Fitting a nanobody to the helical face of an acyl carrier protein

A surface that mixes hydrophobic and charged side chains poses a problem for a binder. Covering nonpolar groups releases water and is usually favorable, but covering a charge has a cost unless a polar partner replaces the water lost. The target here, an acyl carrier protein from Cystobacterineae, presented such a surface to a nanobody of 118 residues. All structures and binding effects described here were predicted by computation, and none was measured.

Target sequence: MEAQTPVEPQAVSAYLTRLWSQLLQRDVNPSDDFFDVGGSSLAAIRMVMEVQSAYHIEIDVETFFEQSSINRLTDIIVKGVSQSAGAKKQ

Starting nanobody sequence: QVQLVESGGGLVQPGGSLRLSCVASGFTSRRYLMNWFRQAPGKEREFVAGVVAGEGITYYADSVKGRFTVSRDDAKNTVYLQMNSLKPEDTGVYYCKRFDIPTKGSLWGQGTQVTVSS

Residues are numbered sequentially along each chain, without an antibody numbering scheme. The site was mostly helical and included the target's hydrophobic L42, I45, M49, V61 and F65, its polar S41, its basic R46 and its acidic E62 and E66. The nanobody's CDR2 loop lay mainly against the stretch from S41 to I45, while CDR1 and CDR3 met the stretch from V61 to E66. Each trial was made on the best design so far and compared with it.

The first trial, I57->V, shortened a CDR2 side chain that rested on the target's L42 and I45. For this variant, the interface was predicted to bind no differently, and the starting design was retained. Valine reached the same target residues, which suggests that isoleucine's extra carbon contributed little.

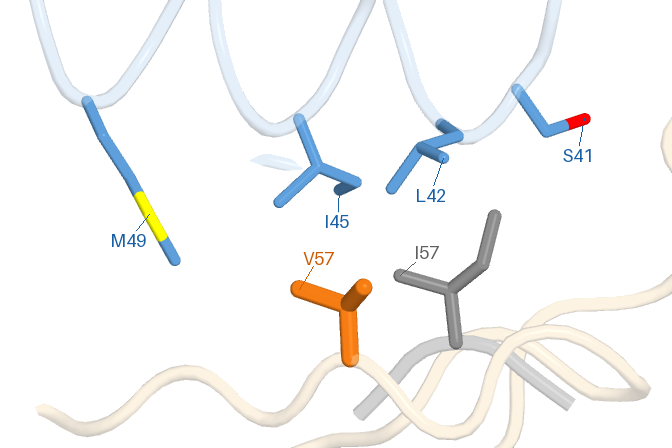
I57->V near the target's S41, L42, I45 and M49, with the old side chain gray, the new one orange and target residues blue, as in all the close-ups. Here and below, any dashes link polar atoms that lie close in one sampled model; the text goes by what most predictions agree on, which may be fewer bonds.

Next came F99->L in CDR3, where the phenylalanine lay against the target's E62, F65 and E66. Bearing this substitution, the binder was predicted to bind less strongly, so F99 stayed. The variant could not be placed reliably on the target. Leucine is hydrophobic but smaller and not flat, so a broad ring may be needed to cover F65 and the neighboring glutamate stems.

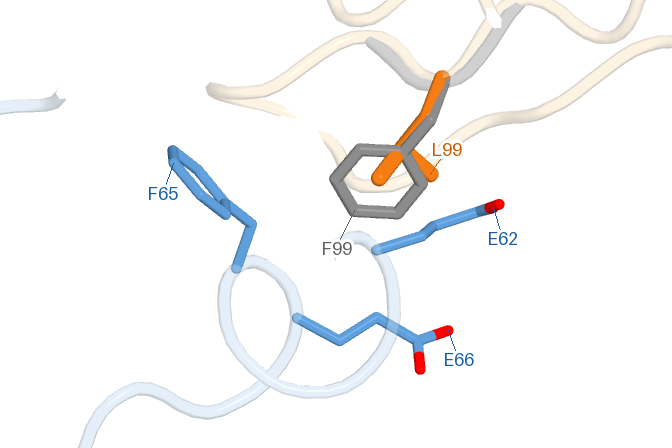
F99->L laid onto the earlier design's pose, beside the target's E62, F65 and E66.

The third trial combined L33->F/K104->A. In CDR1, L33 touched the target's V61, E62 and F65, while K104 in CDR3 hydrogen-bonded to the backbone of F65 and lay against E66. The pair appeared to impair predicted binding severely and was dropped. No dependable pose emerged. Crowding by the new ring and loss of the lysine's hydrogen bond are both plausible causes, and this trial could not separate them.

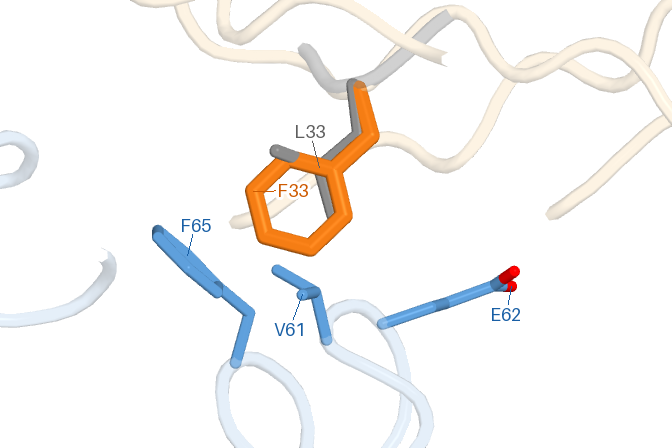
L33->F laid onto the earlier design's pose, with the target's V61, E62 and F65.

K97->T replaced a CDR3 lysine that leaned on the target's E62 and formed a salt bridge with it. The modelled interface bound far worse, and the lysine was kept. Again the binder's placement was uncertain. Threonine is short and neutral, so it probably left E62 without the countercharge that had made covering it affordable.

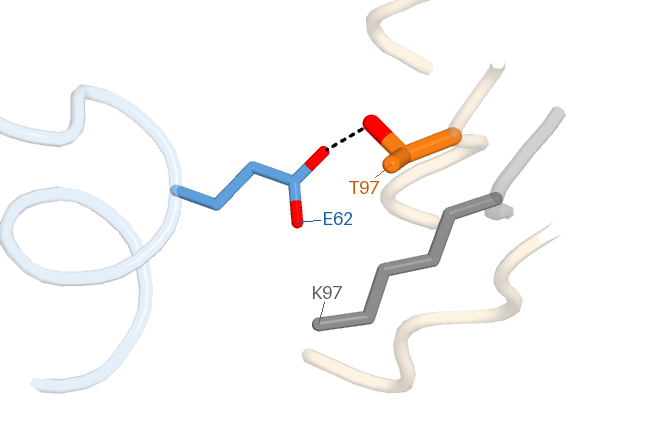
K97->T with the target's E62.

The fifth trial paired N35->Q/V52->L. The binder's N35, in CDR1, only grazed the target's E62, and its V52, in CDR2, sat on I45. With these substitutions, the binder was predicted to bind more strongly, and it became the best design so far. Q35 hydrogen-bonded to E62, L52 spread across S41, L42 and I45, and the binder's K104 gained a hydrogen bond to the backbone of E66. Each new side chain was a carbon longer and may have closed a gap, though neither can be credited alone.

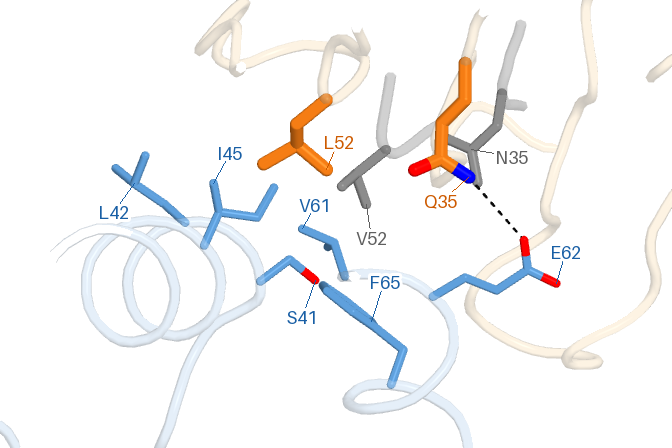
N35->Q/V52->L among the target's S41, L42, I45, V61, E62 and F65.

Y59->W enlarged a CDR2 ring that rested on the target's I45 and V61. It appeared to improve predicted binding and was carried forward. Tryptophan kept those contacts and also reached M49. Its wider ring system probably buried more of the hydrophobic surface where the two stretches of the site meet.

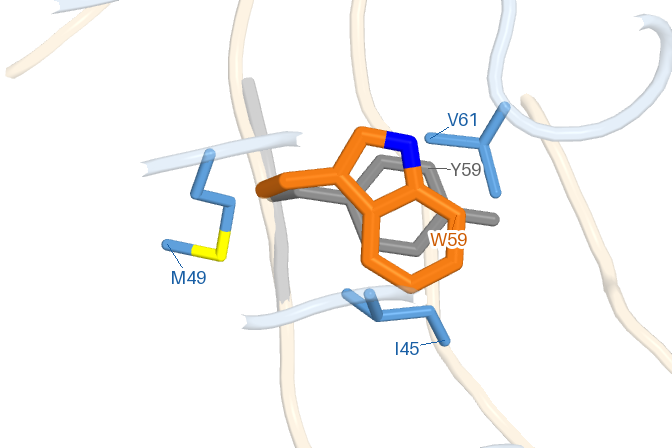
Y59->W against the target's I45, M49 and V61.

S106->D changed a CDR3 serine that only brushed the target's E62. For this variant, the interface was computed to bind worse, so serine remained. The aspartate sat close to both E62 and E66, and repulsion between like charges was the likely cost. A residue with little direct contact can still matter once it carries a charge.

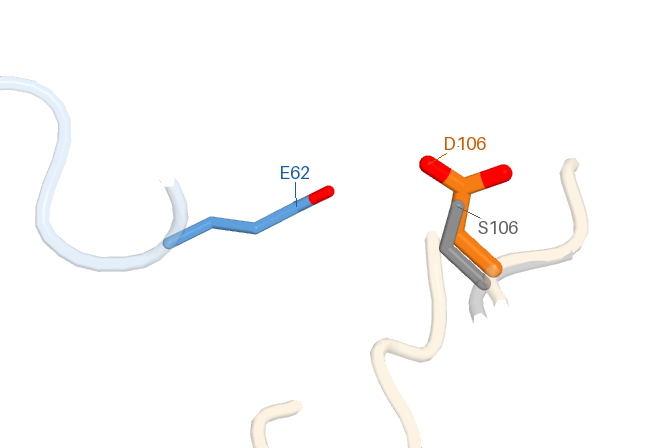
S106->D near the target's E62.

E55->R reversed the charge of a CDR2 residue that now lay against the target's L42. Bearing this substitution, the binder was expected to bind less strongly, and it was set aside. Arginine still touched L42, so the contacts did not explain the loss. A positive charge may be unwelcome at the end of the site that holds the target's R46, but that is conjecture.

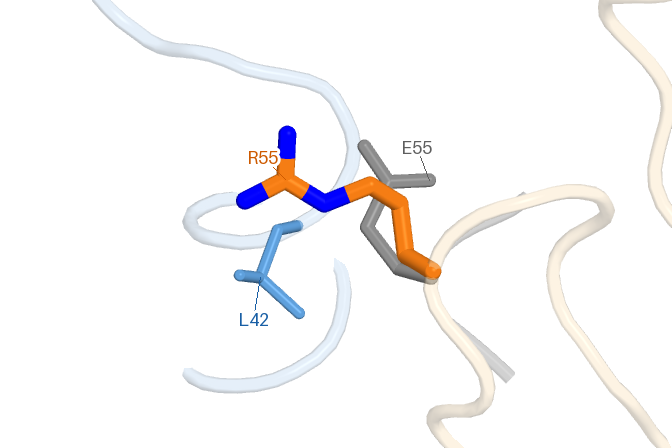
E55->R beside the target's L42.

I57->G removed a side chain that by this stage touched the target's L42, I45 and R46. It appeared to have no appreciable effect on predicted binding, and isoleucine stayed. Glycine made only glancing contact with L42, but the binder's E55 gained a hydrogen bond to the L42 backbone. That bond may have offset the lost packing, or isoleucine may have been contributing little.

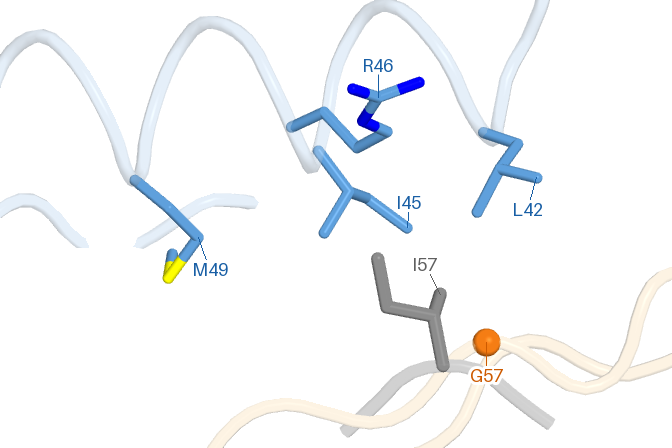
I57->G with the target's L42, I45, R46 and M49.

E55->D shortened the acidic side chain resting on the target's L42. The modelled interface bound about the same, and the substitution was not adopted. Aspartate preserved both the contact and the charge. Taken with the arginine result, this suggests that the position was more sensitive to charge or bulk than to a small loss of reach.

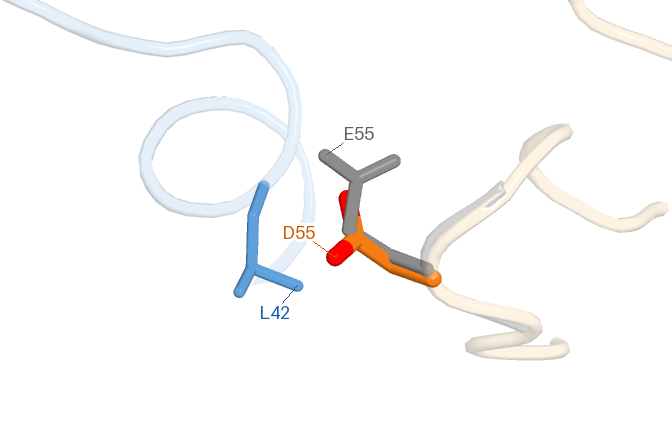
E55->D beside the target's L42.

I57->Y put an aromatic ring in place of the isoleucine lying on the target's L42, I45 and R46. The resulting binder was predicted to bind more strongly and became the best design so far. Tyrosine touched the same residues, so the list of contacts alone did not account for the gain. A flat ring may cover the hydrophobic pair more fully and lie well against arginine, offering something that isoleucine, valine and glycine all lacked.

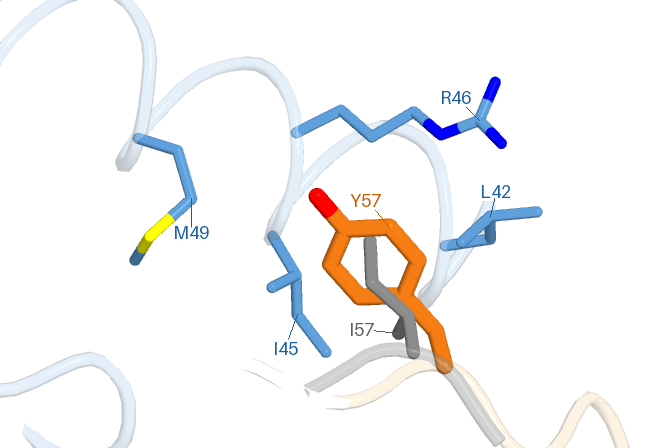
I57->Y against the target's L42, I45, R46 and M49.

Y57->R then exchanged that ring, with its contacts to the target's L42, I45 and R46, for a long basic side chain. This appeared to impair predicted binding, and tyrosine was retained. Arginine kept the L42 contact, lost I45 and brought its positive charge near R46. Repulsion and poorer hydrophobic cover probably both contributed.

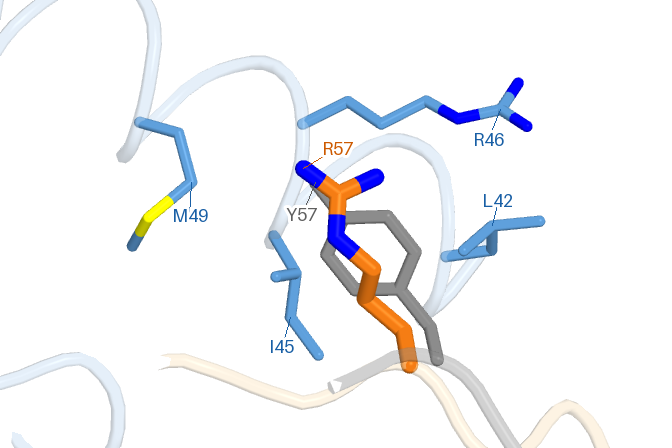
Y57->R with the target's L42, I45, R46 and M49.

W59->D placed a small acid where the binder's tryptophan covered the target's I45, M49 and V61. For this variant, the interface was predicted to bind far worse, so W59 stayed. No trustworthy pose was found. Aspartate would leave much of the patch uncovered and set a charge against nonpolar groups, which fits the earlier preference for the larger ring.

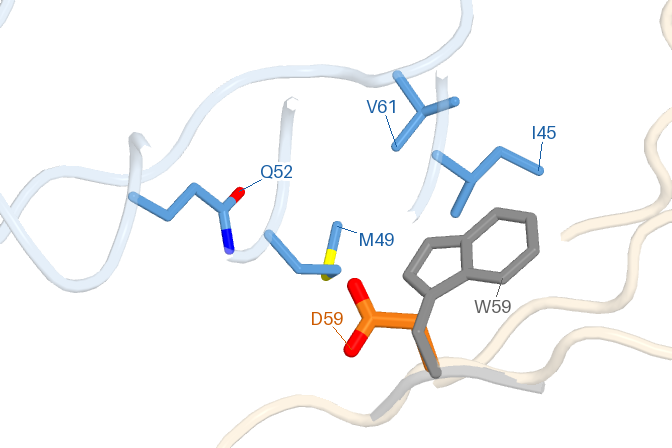
W59->D laid onto the earlier design's pose, with the target's I45, M49, Q52 and V61.

L52->M/Y57->H altered two CDR2 residues together. The leucine touched the target's S41, L42 and I45, and the tyrosine touched L42, I45 and R46. Bearing both substitutions, the binder was computed to bind much less strongly, and neither was kept. Methionine retained leucine's partners, while histidine no longer reached R46. Elsewhere the binder's E55 lost touch with L42 and its K104 came to rest on E66. A more flexible chain and a smaller, more polar ring may have loosened the loop's fit, but their shares of the loss are unknown.

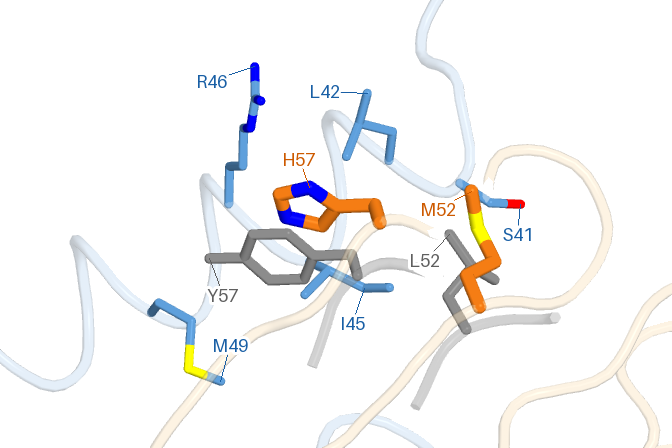
L52->M/Y57->H among the target's S41, L42, I45, R46 and M49.

M34->L changed a CDR1 residue that had no consistent contact with the target. It appeared to leave predicted binding essentially unchanged, and methionine remained. Leucine made no consistent contact either. This position usually points into the nanobody's core, where a similar hydrophobic residue would be expected to disturb little.

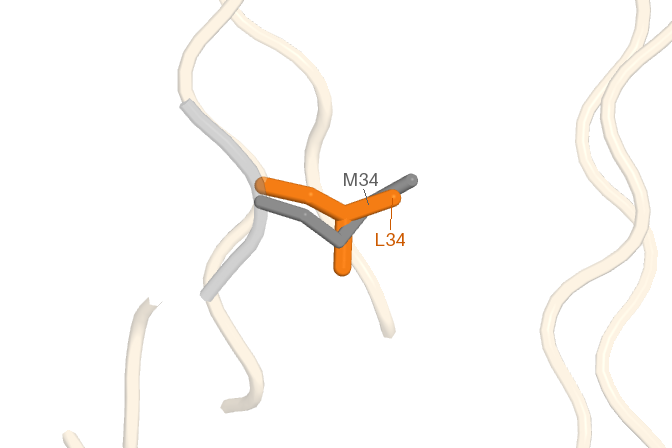
M34->L, with no target residue close enough to be drawn.

F99->Y added a hydroxyl to the CDR3 ring that lay on the target's E62, F65 and E66. The modelled interface bound no differently, so phenylalanine was kept. Tyrosine made the same contacts. Since leucine had fared worse here, the aromatic ring seems to be the useful feature, with the hydroxyl merely tolerated.

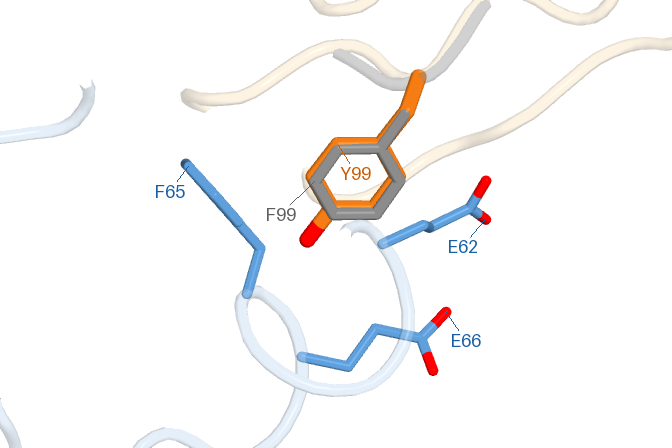
F99->Y beside the target's E62, F65 and E66.

R31->L/S106->W changed two peripheral residues, a CDR1 arginine that skimmed the target's S41 and the CDR3 serine that skimmed E62. With this pair, the binder was predicted to bind far less strongly, and both were discarded. L31 had no lasting target contact, and W106 only brushed E62 and E66. Such light contacts did not explain so large a loss. Removing a positive charge near an acidic protein, or disturbing CDR3 with a bulky ring, could each have played a part.

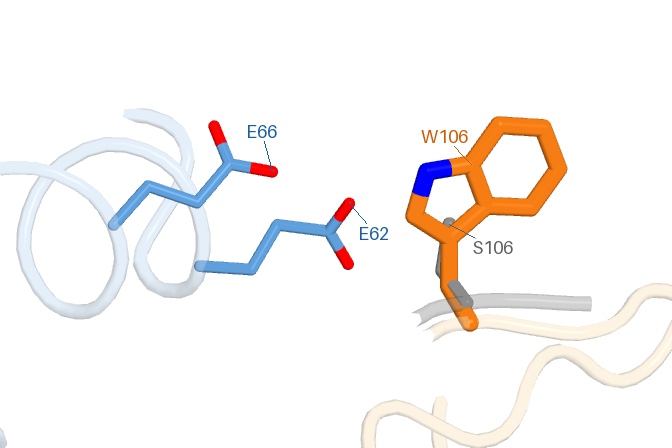
S106->W near the target's E62 and E66.

The best design overall carried N35->Q/V52->L/I57->Y/Y59->W. It was predicted to bind far better than the starting nanobody, and its interface was modelled with confidence.

Final nanobody sequence: QVQLVESGGGLVQPGGSLRLSCVASGFTSRRYLMQWFRQAPGKEREFVAGVLAGEGYTWYADSVKGRFTVSRDDAKNTVYLQMNSLKPEDTGVYYCKRFDIPTKGSLWGQGTQVTVSS

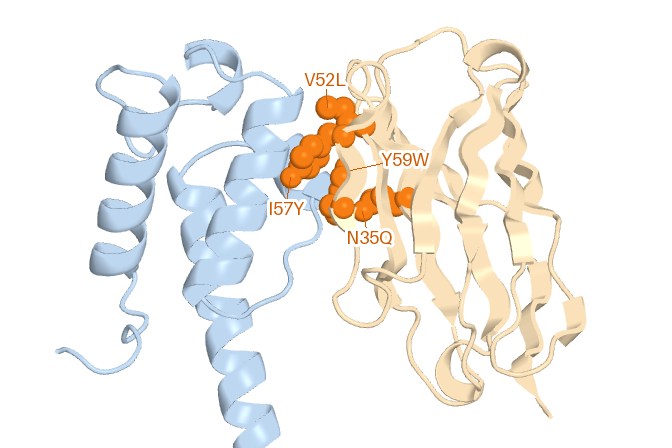
The whole final complex, with the target pale blue, the binder pale orange and the side chains that differ from the start shown as orange spheres.

The predictions favor a binder that treats the two parts of this site differently. Over the target's L42, I45, M49 and V61, they favor broad, uncharged side chains from CDR2, namely tryptophan at binder position 59 and tyrosine at 57, where the ring also meets the target's R46. Leucine at binder position 52 completes that cover, although its benefit was seen only together with glutamine at 35. Around the target's E62, F65 and E66, they favor lysine at binder position 97 for the salt bridge to E62 and an aromatic ring, phenylalanine or tyrosine, at 99. The binder's L33 and I101 also rest on F65, and its K104 hydrogen-bonds to the backbone of E66, but none of these was tested alone.

The predictions disfavor an acid at binder position 106, beside the target's glutamates, and arginine at 55 or 57, toward the end of the site bearing R46. They also disfavor giving up the lysine at 97, the ring at 99 or the large hydrophobic side chain at 59. Added size was favored where it met the target's hydrophobic patch, and showed no predicted benefit at the charged rim.